Minibinder mutants against a Sulfitobacter cytidylyltransferase

The target is glycerol-3-phosphate cytidylyltransferase from Sulfitobacter.

Target sequence: MKLRPARYRSVLTYGAYDTFGPDQIRFLQQLTRLGTDVIVGCRTDSFSAHCGLPCTRDYAERRSMLESCRFVSKVITQDSFAQIRTDIVNHDICALIAAPNCAGPFEGLQDIAQILRHDGAEVSRFDNLMSLTA

Starting binder sequence: GPLVKSVDVEIESDNEIEITIEADPENAEEVKALVRRKMSGFDVSIFEFEEDGEAEIFVFGIARPGHSPDDFAKDLSKEVENIRVARAQ

Co-folded model of the target and the binder:
């Protein structure tokens, strides 16, 4: 029996996590195989609404659920796309997880982090929380 | 040239499997399509990036009823020469 260390020291993903069920937990569990530390940027209510996906649960509730998940090492707040570069630097992020159909603000971040594109069809519905509204 | 350069399989449990594939970037879409066909008995998630001119493809599979990571890895080993299989704790 052999354990293989995670490829990255740290990974970052963003999302609202307004729904927190088996699919979200499985996705976060998969991230622990990619990174030793899994950091989640939990979107504020106002930012989620700005992105066209307003939440039905308030930020404090959504953050608490993430903090209770054993696969999540740290939760940070997301209130903008502009903060992503600062978050990567301030939290020593090695890899940023991006949805494959997301025209995100990830251009120009390759100098400071690896950008991993997620291509899981069933999990992609939940990862559209990283997507930009048209 | 060969479609994949290497395949590293880690069986995590009775129904969970992880596969790391190295391939030329030009083959990445074909490799992902093949993964989805061969792993039709699994719920799969795929992560991809490029490093040092190589496509790195991470596949996470959860077996549906009637399917086995061990049997899948055994069958895959008959088709792929540069493959390594291990079982995690």
């Amino acid at each position: 029996m052999k354990l293989r260390p995670a490829r990255y020291r740290s990974v970052l993903t963003y999302g609202a996590y307004d729904t927190f069920g088996p699919d979200q937990i499985r996705f976060l569990q998969q991230l622990t195989r990619l990174g030793t530390d899994v950091i989640v940027g939990c979107r504020t209510d106002s930012f989620s609404a700005h992105c066209g996906l307003p939440c039905t649960r308030d930020y404090a509730e959504r953050r608490s659920m993430l903090e209770s998940c054993r696969f999540v090492s740290k939760v940070i707040t997301q209130d903008s796309f502009a903060q992503i570069r600062t978050d990567i630097v301030n939290h020593d992020i090695c890899a940023l997880i991006a949805a494959p159909n997301c025209a995100g603000p990830f251009e120009g971040l390759q100098d400071i982090a690896q950008i991993l594109r997620h291509d899981g069809a069933e999990v992609s519905r939940f990862d559209n929380l990283m997507s930009l509204t048209a | 040239g060969p479609l994949v350069k290497s395949v590293d399989v880690e069986i995590e449990s009775d129904n969970e499997i992880e596969i790391t594939i190295e391939a030329d970037p030009e083959n990445a879409e074909e490799v992902k399509a093949l993964v989805r066909r061969k792993m039709s008995g699994f719920d799969v998630s795929i992560f991809e990036f490029e490093e040092d001119g190589e496509a790195e493809i991470f596949v996470f599979g959860i077996a549906r009823p009637g399917h086995s990571p061990d049997d899948f890895a055994k069958d895959l080993s008959k088709e792929v020469e540069n493959i390594r299989v291990a079982r995690a704790q």

All structures and binding effects described here are computed predictions, not measurements.

1. What does E51->F + R87->M, on strands 3 and 5, do to the starting binder? Result: Predicted binding is about the same, so the start remains the running best. Binder E51 gives up a salt bridge to target R7, and F51 only grazes target Q114. Binder F49 and F58 also lose contact with that arginine, while position 87 has no stable contact either way. Why these losses are tolerated is unclear.

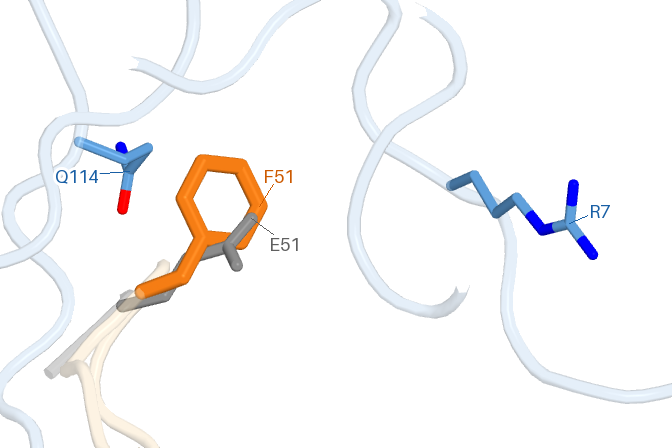
Binder E51->F near target R7 and Q114, with the old side chain gray, the new one orange and target residues blue. Dashes in these pictures mark polar contacts in a single prediction; a bond that most other predictions lack is treated as absent in the text.

2. How does F47->Y, on binder strand 3, fare? Result: The predicted effect is neutral. Binder F47 nestles against target F27, L31, L34, I97 and H118. Tyrosine keeps all but L31 and adds a hydrogen bond to target Q30, while binder F49 leaves target R7. Keeping an aromatic ring probably satisfies this largely hydrophobic patch.

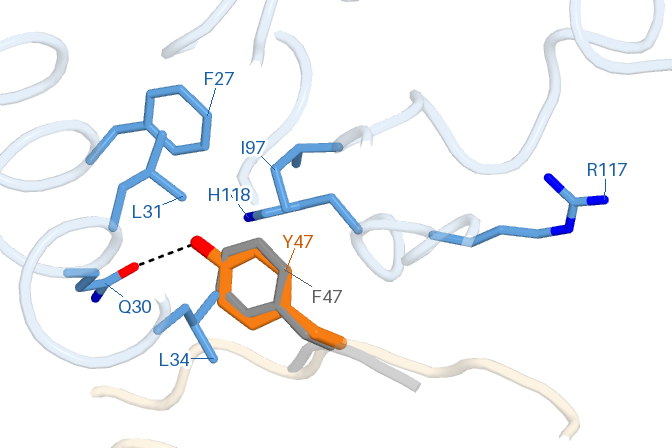
Binder F47->Y among target F27, Q30, L31, L34, I97 and H118.

3. What follows from E10->N on binder strand 1? Result: There is no clear predicted change. Asparagine still rests against target R4 but lacks the charge for glutamate's salt bridge, which suggests that this bridge is dispensable here.

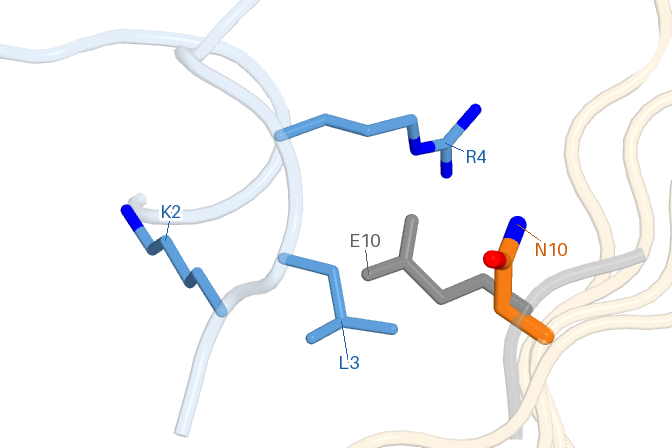
Binder E10->N beside target K2, L3 and R4.

4. What is the effect of E51->W + F60->Y, on binder strands 3 and 4? Result: This mutant shows a predicted loss. Binder F60 lies against target Q30, R33 and L34, whereas Y60 keeps only R33. Position 51 loses its salt bridge to target R7, and binder F49 leaves R7 too, though binder E18 now meets target R4. Reduced packing on the target helix may be responsible, but neither mutation is tested alone.

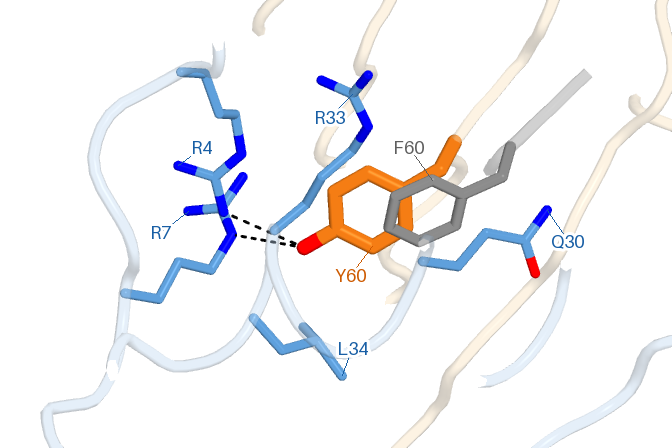
Binder F60->Y with target R4, R7, Q30, R33 and L34.

5. Does D43->R, a charge reversal on binder strand 3, change anything? Result: Predicted binding holds level. The aspartate has no lasting target contact. Arginine reaches target E122 but also approaches the positive target R26, so attraction and repulsion may cancel.

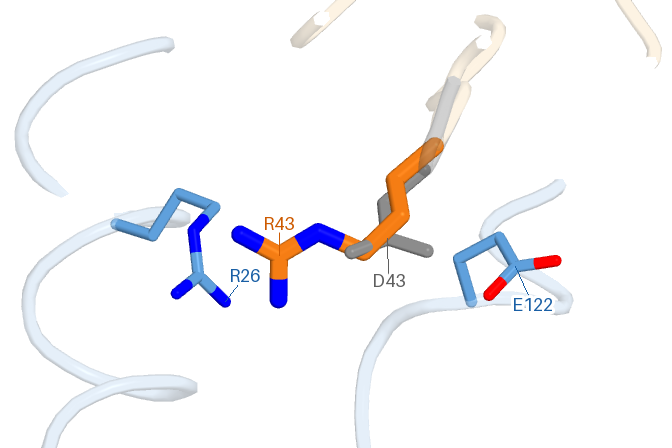
Binder D43->R with target R26 and E122.

6. How does E48->A + I62->V, on binder strands 3 and 4, compare with the running best? Result: The two are predicted to bind similarly. Binder position 48 hydrogen-bonds to target R117 through both backbones, which alanine can still do. The shorter V62 loses isoleucine's contact with target R26 at no evident cost.

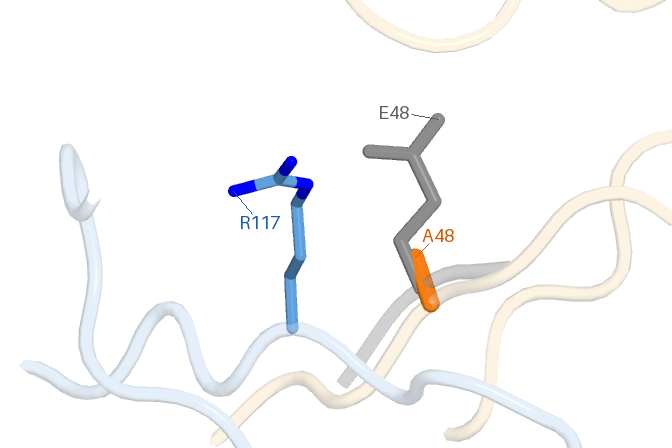
Binder E48->A beside target R117.

7. What happens with V44->I + R84->Q, on binder strands 3 and 5? Result: The prediction is essentially unchanged. Neither position engages the target consistently before or after mutation, which probably explains the indifference.

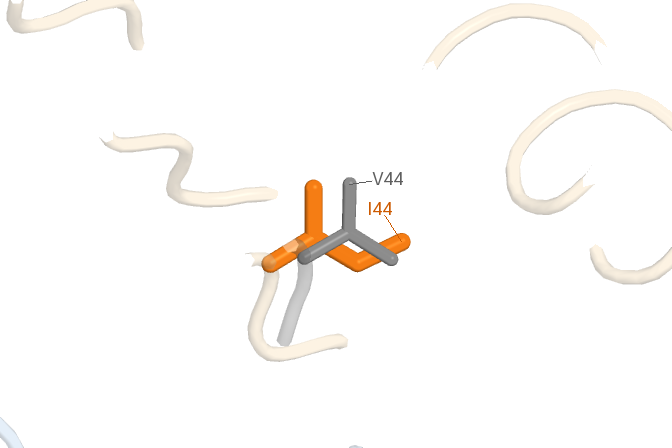
Binder V44->I, with no target residue near enough to draw.

8. What does E18->D + D43->A, on binder strands 2 and 3, do? Result: Neither a gain nor a loss is predicted. Though shorter than glutamate, binder D18 preserves the salt bridge to target R33. Binder A43 merely brushes target E122, and binder F49 loses its contact with target R7.

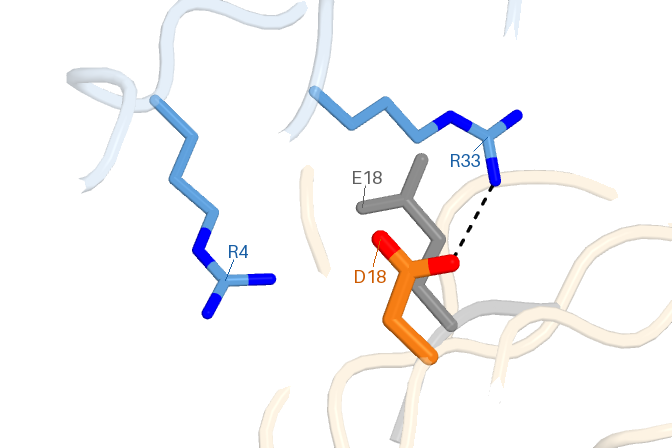
Binder E18->D with target R4 and R33.

9. How does T20->E + Q89->W, on binder strand 2 and at its C-terminus, fare? Result: The predicted effect is positive, and this mutant becomes the running best. Where T20 has no stable contact, E20 forms salt bridges with target R4 and R7. Binder W89 gives up glutamine's packing against target M1 and L3. Pairing an acid with this basic target loop is the likelier cause, although the mutations are not separated.

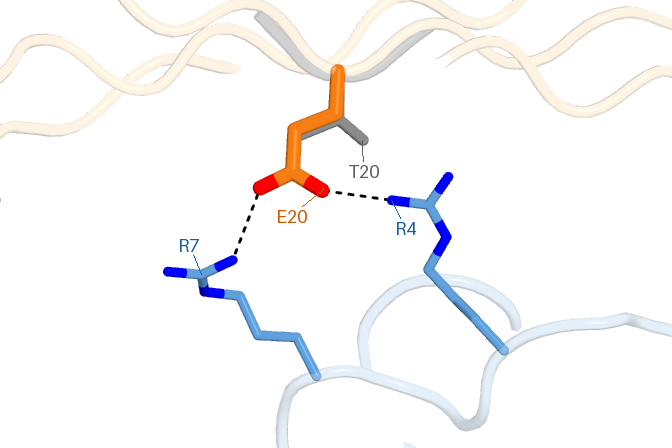
Binder T20->E with target R4 and R7.

10. What comes of E16->I + F47->D, on binder strands 2 and 3? Result: The predicted loss is large. The mutant cannot be placed reliably on the target, so its contacts are unknown. Binder E16 has no stable contact beforehand, whereas F47 fills the hydrophobic patch around target L31, L34 and I97. Putting a small, charged side chain there is the probable problem.

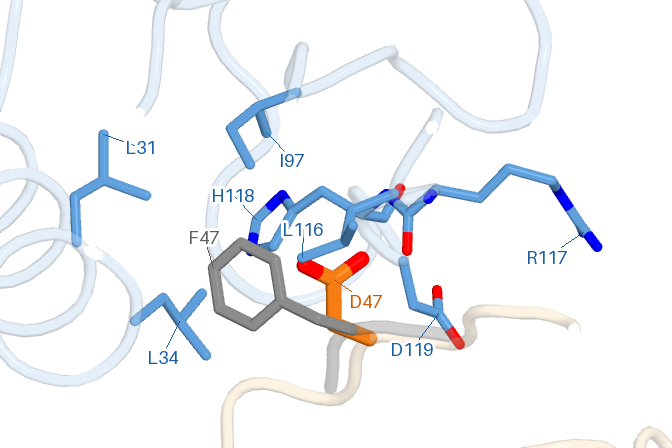
Binder F47->D, overlaid on the running best's pose, with target L31, L34, I97, L116 and H118.

11. What does F60->Y + A88->W, on binder strand 4 and its tail, do? Result: The predicted effect is strongly negative. Binder Y60 retains target Q30, R33 and L34, while W88 trades a backbone hydrogen bond with target M1 for packing against target K2, L3 and R4. Binder E18 gains a salt bridge to R4, but binder E20 loses its own, E51 loses its bridge to target R7, and I62 leaves target R26. The bulky tryptophan may disturb the charge pairing, though the tyrosine could contribute.

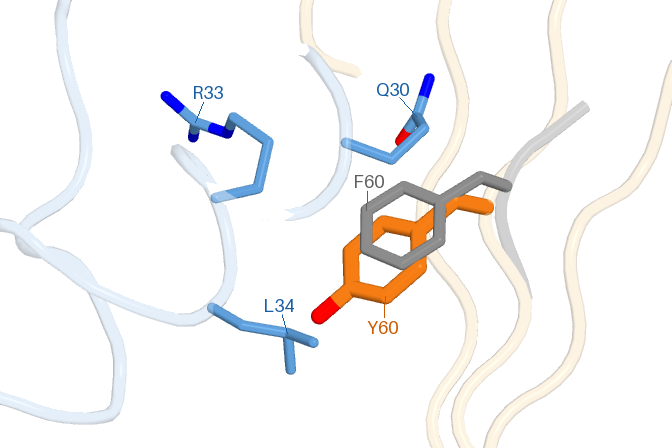
Binder F60->Y against target Q30, R33 and L34.

12. How does R87->N + A88->L, where binder strand 5 meets the tail, turn out? Result: Predicted binding stays about level. Position 87 still has no stable target contact. Binder L88 loses alanine's backbone hydrogen bond to target M1 and only skims that residue, so the bond appears unnecessary.

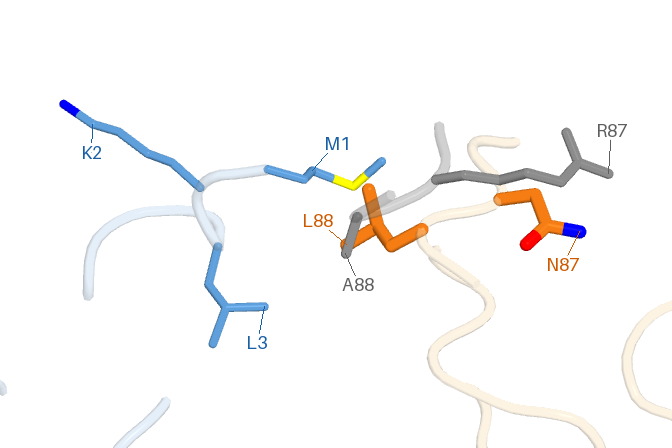
Binder R87->N + A88->L near target M1, K2 and L3.

13. What is the effect of F47->K + E56->P, on binder strands 3 and 4? Result: A large loss is predicted. No dependable bound arrangement emerges. Lysine would bring a charge into the hydrophobic patch that binder F47 occupies. Binder E56 has only a glancing contact with target R7, but proline lacks a backbone NH and could disrupt the sheet. Either mutation might be responsible.

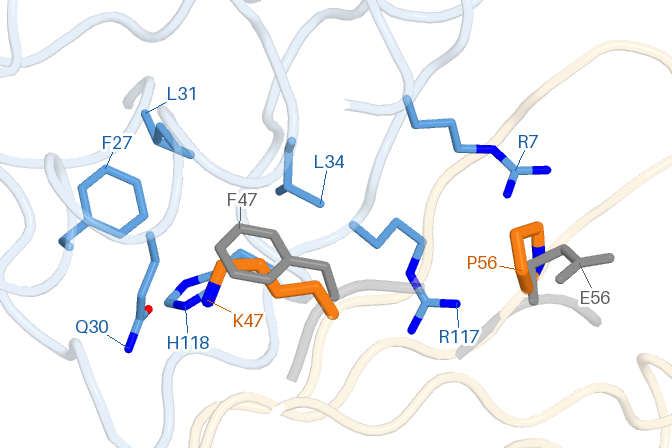
Binder F47->K + E56->P, overlaid on the running best's pose, with target R7, F27, L31, L34 and H118.

14. What happens with E12->D + S45->H, in a binder loop and strand 3? Result: The predicted effect is negative. Binder D12 exchanges faint contacts with target K2 and R33 for a salt bridge to R33. Binder S45 hydrogen-bonds to target Q30 and H118; histidine keeps only the bond to H118 while pressing against target F27, Q30 and H118. Serine may fit this space better, but the contacts do not clearly explain the loss.

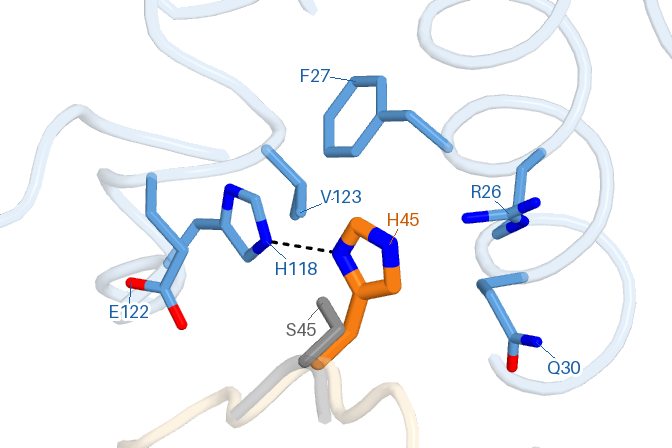
Binder S45->H near target R26, F27, Q30 and H118.

15. What does E18->D, on binder strand 2, do by itself? Result: No real change is predicted, and the mutation is not kept. Aspartate holds the salt bridge to target R33 but loses glutamate's packing against it. Elsewhere, binder E12 gains a salt bridge to target K2, and binder K32 and F58 settle against target D119 and L116, respectively, without evident benefit.

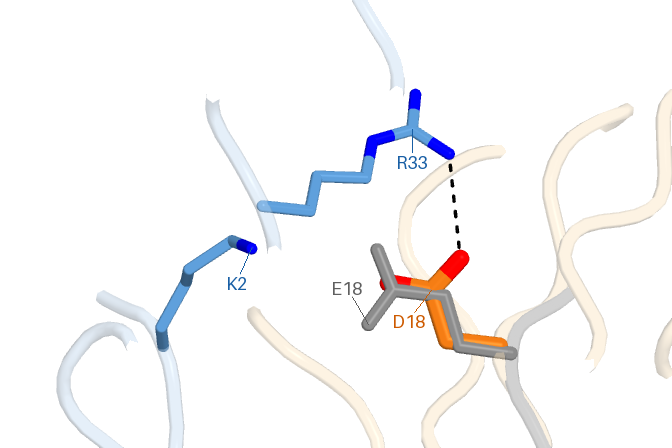
Binder E18->D with target K2 and R33.

16. How does E18->D + F49->V, on binder strands 2 and 3, fare? Result: This is a predicted gain, and both mutations join the running best. Binder D18 again bridges to target R33. Binder F49 contacts target R7, Q114 and L116, whereas V49 keeps only L116, and binder E51 now lies against Q114. Since E18->D alone is neutral, the gain points to valine, at least in this pairing. Its compact, beta-branched side chain suits a strand and may leave its neighbors more room.

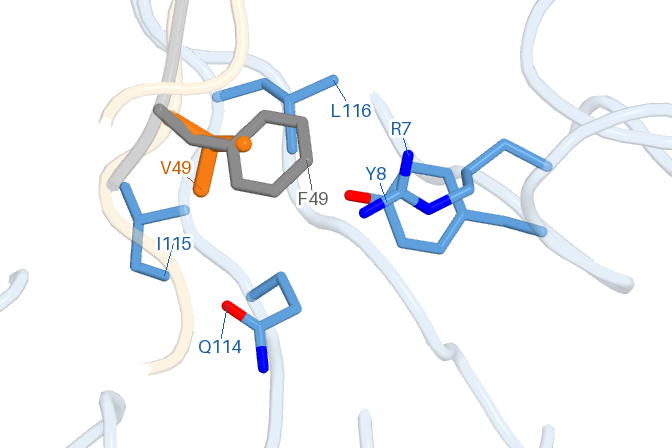
Binder F49->V with target R7, Y8, Q114 and L116.

17. What follows from I46->K on binder strand 3? Result: This single mutation brings a large predicted loss. Binder I46 shares a backbone hydrogen bond with target D119, and the mutant has no trustworthy placement. Lysine could make the same backbone bond, so that contact alone does not explain the loss. Isoleucine may instead hold the strand in shape for pairing with the target.

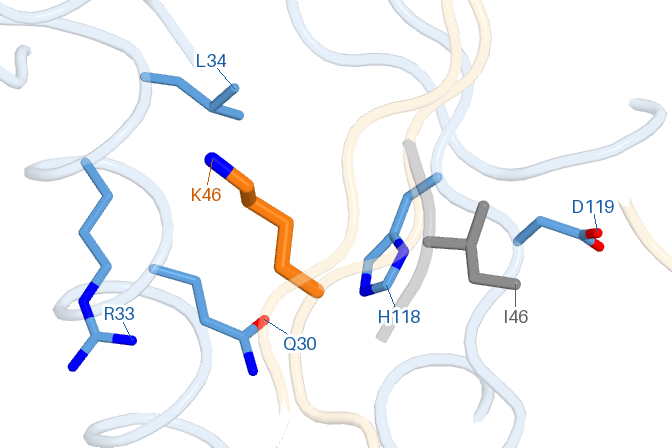
Binder I46->K, overlaid on the running best's pose, with target Q30, R33, L34, H118 and D119.

18. What does E48->H + A88->G, on binder strand 3 and its tail, do? Result: A loss is predicted. Binder H48 keeps the backbone hydrogen bond to target R117 but forfeits glutamate's salt bridge to it, and G88 drops light contacts with target M1 and L3. Binder K32 no longer sits near the like-charged target R117, which does not compensate. The missing bridge may matter, but mutant 6 tolerates alanine at 48 in a background without that bridge, and glycine could also loosen the tail.

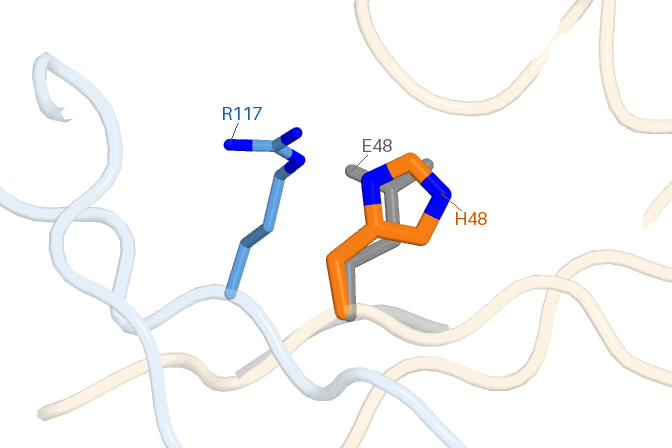
Binder E48->H beside target R117.

19. How does K32->E, a charge reversal on binder helix 1, fare? Result: The predicted effect is positive, and the mutation enters the running best. Binder K32 rests against target D119 and forms a salt bridge with it, but also lies near the positive target R117. Glutamate has none of these interactions and only grazes target G120. Relief of repulsion on an arginine-rich surface may outweigh the lost bridge.

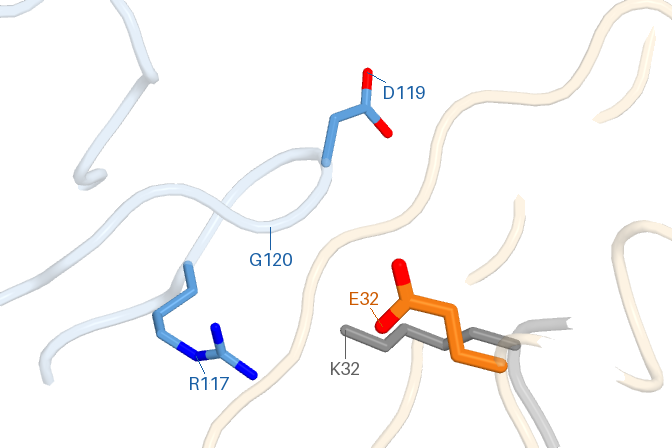
Binder K32->E near target R117, D119 and G120.

The overall best design carries E18->D + T20->E + K32->E + F49->V + Q89->W. It shows a large predicted gain over the start, and its interface is modelled with confidence.

Final binder sequence: GPLVKSVDVEIESDNEIDIEIEADPENAEEVEALVRRKMSGFDVSIFEVEEDGEAEIFVFGIARPGHSPDDFAKDLSKEVENIRVARAW

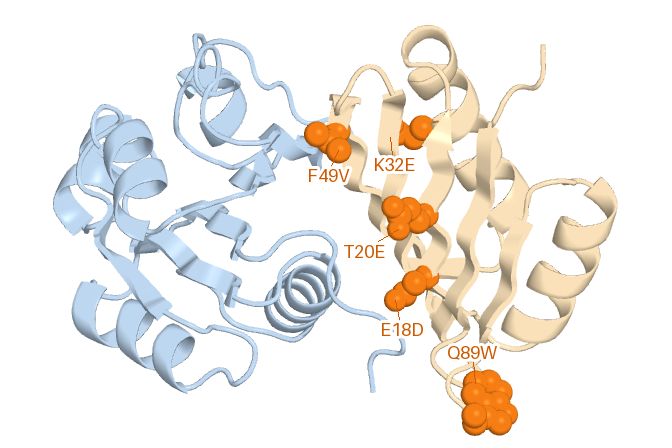
The final complex, with the target pale blue, the binder pale orange and side chains that differ from the start as orange spheres.

Against this target, the predictions favor a paired strand and a hydrophobic center ringed by acids. Binder I46 and E48 bond through their backbones to target D119 and R117. Binder position 47 suits an aromatic ring, phenylalanine or tyrosine, against target F27, L34, I97 and H118. Nearby, the best binder has a small hydrogen-bonding serine at 45, a compact valine at 49 against target L116, and phenylalanines at 58 and 60 over target L34.

Around that center, the favored design pairs binder E20 with target R4 and R7, E51 and E56 with target R7, and E48 with target R117. Either acid at binder position 18 serves target R33, and glutamate is preferred to lysine at 32. The predictions argue most directly against lysine at binder position 46. Paired mutations also caution against a charge at 47, proline at 56, tyrosine at 60, histidine at 45 or 48, and tryptophan or glycine at 88, though their individual costs remain unresolved.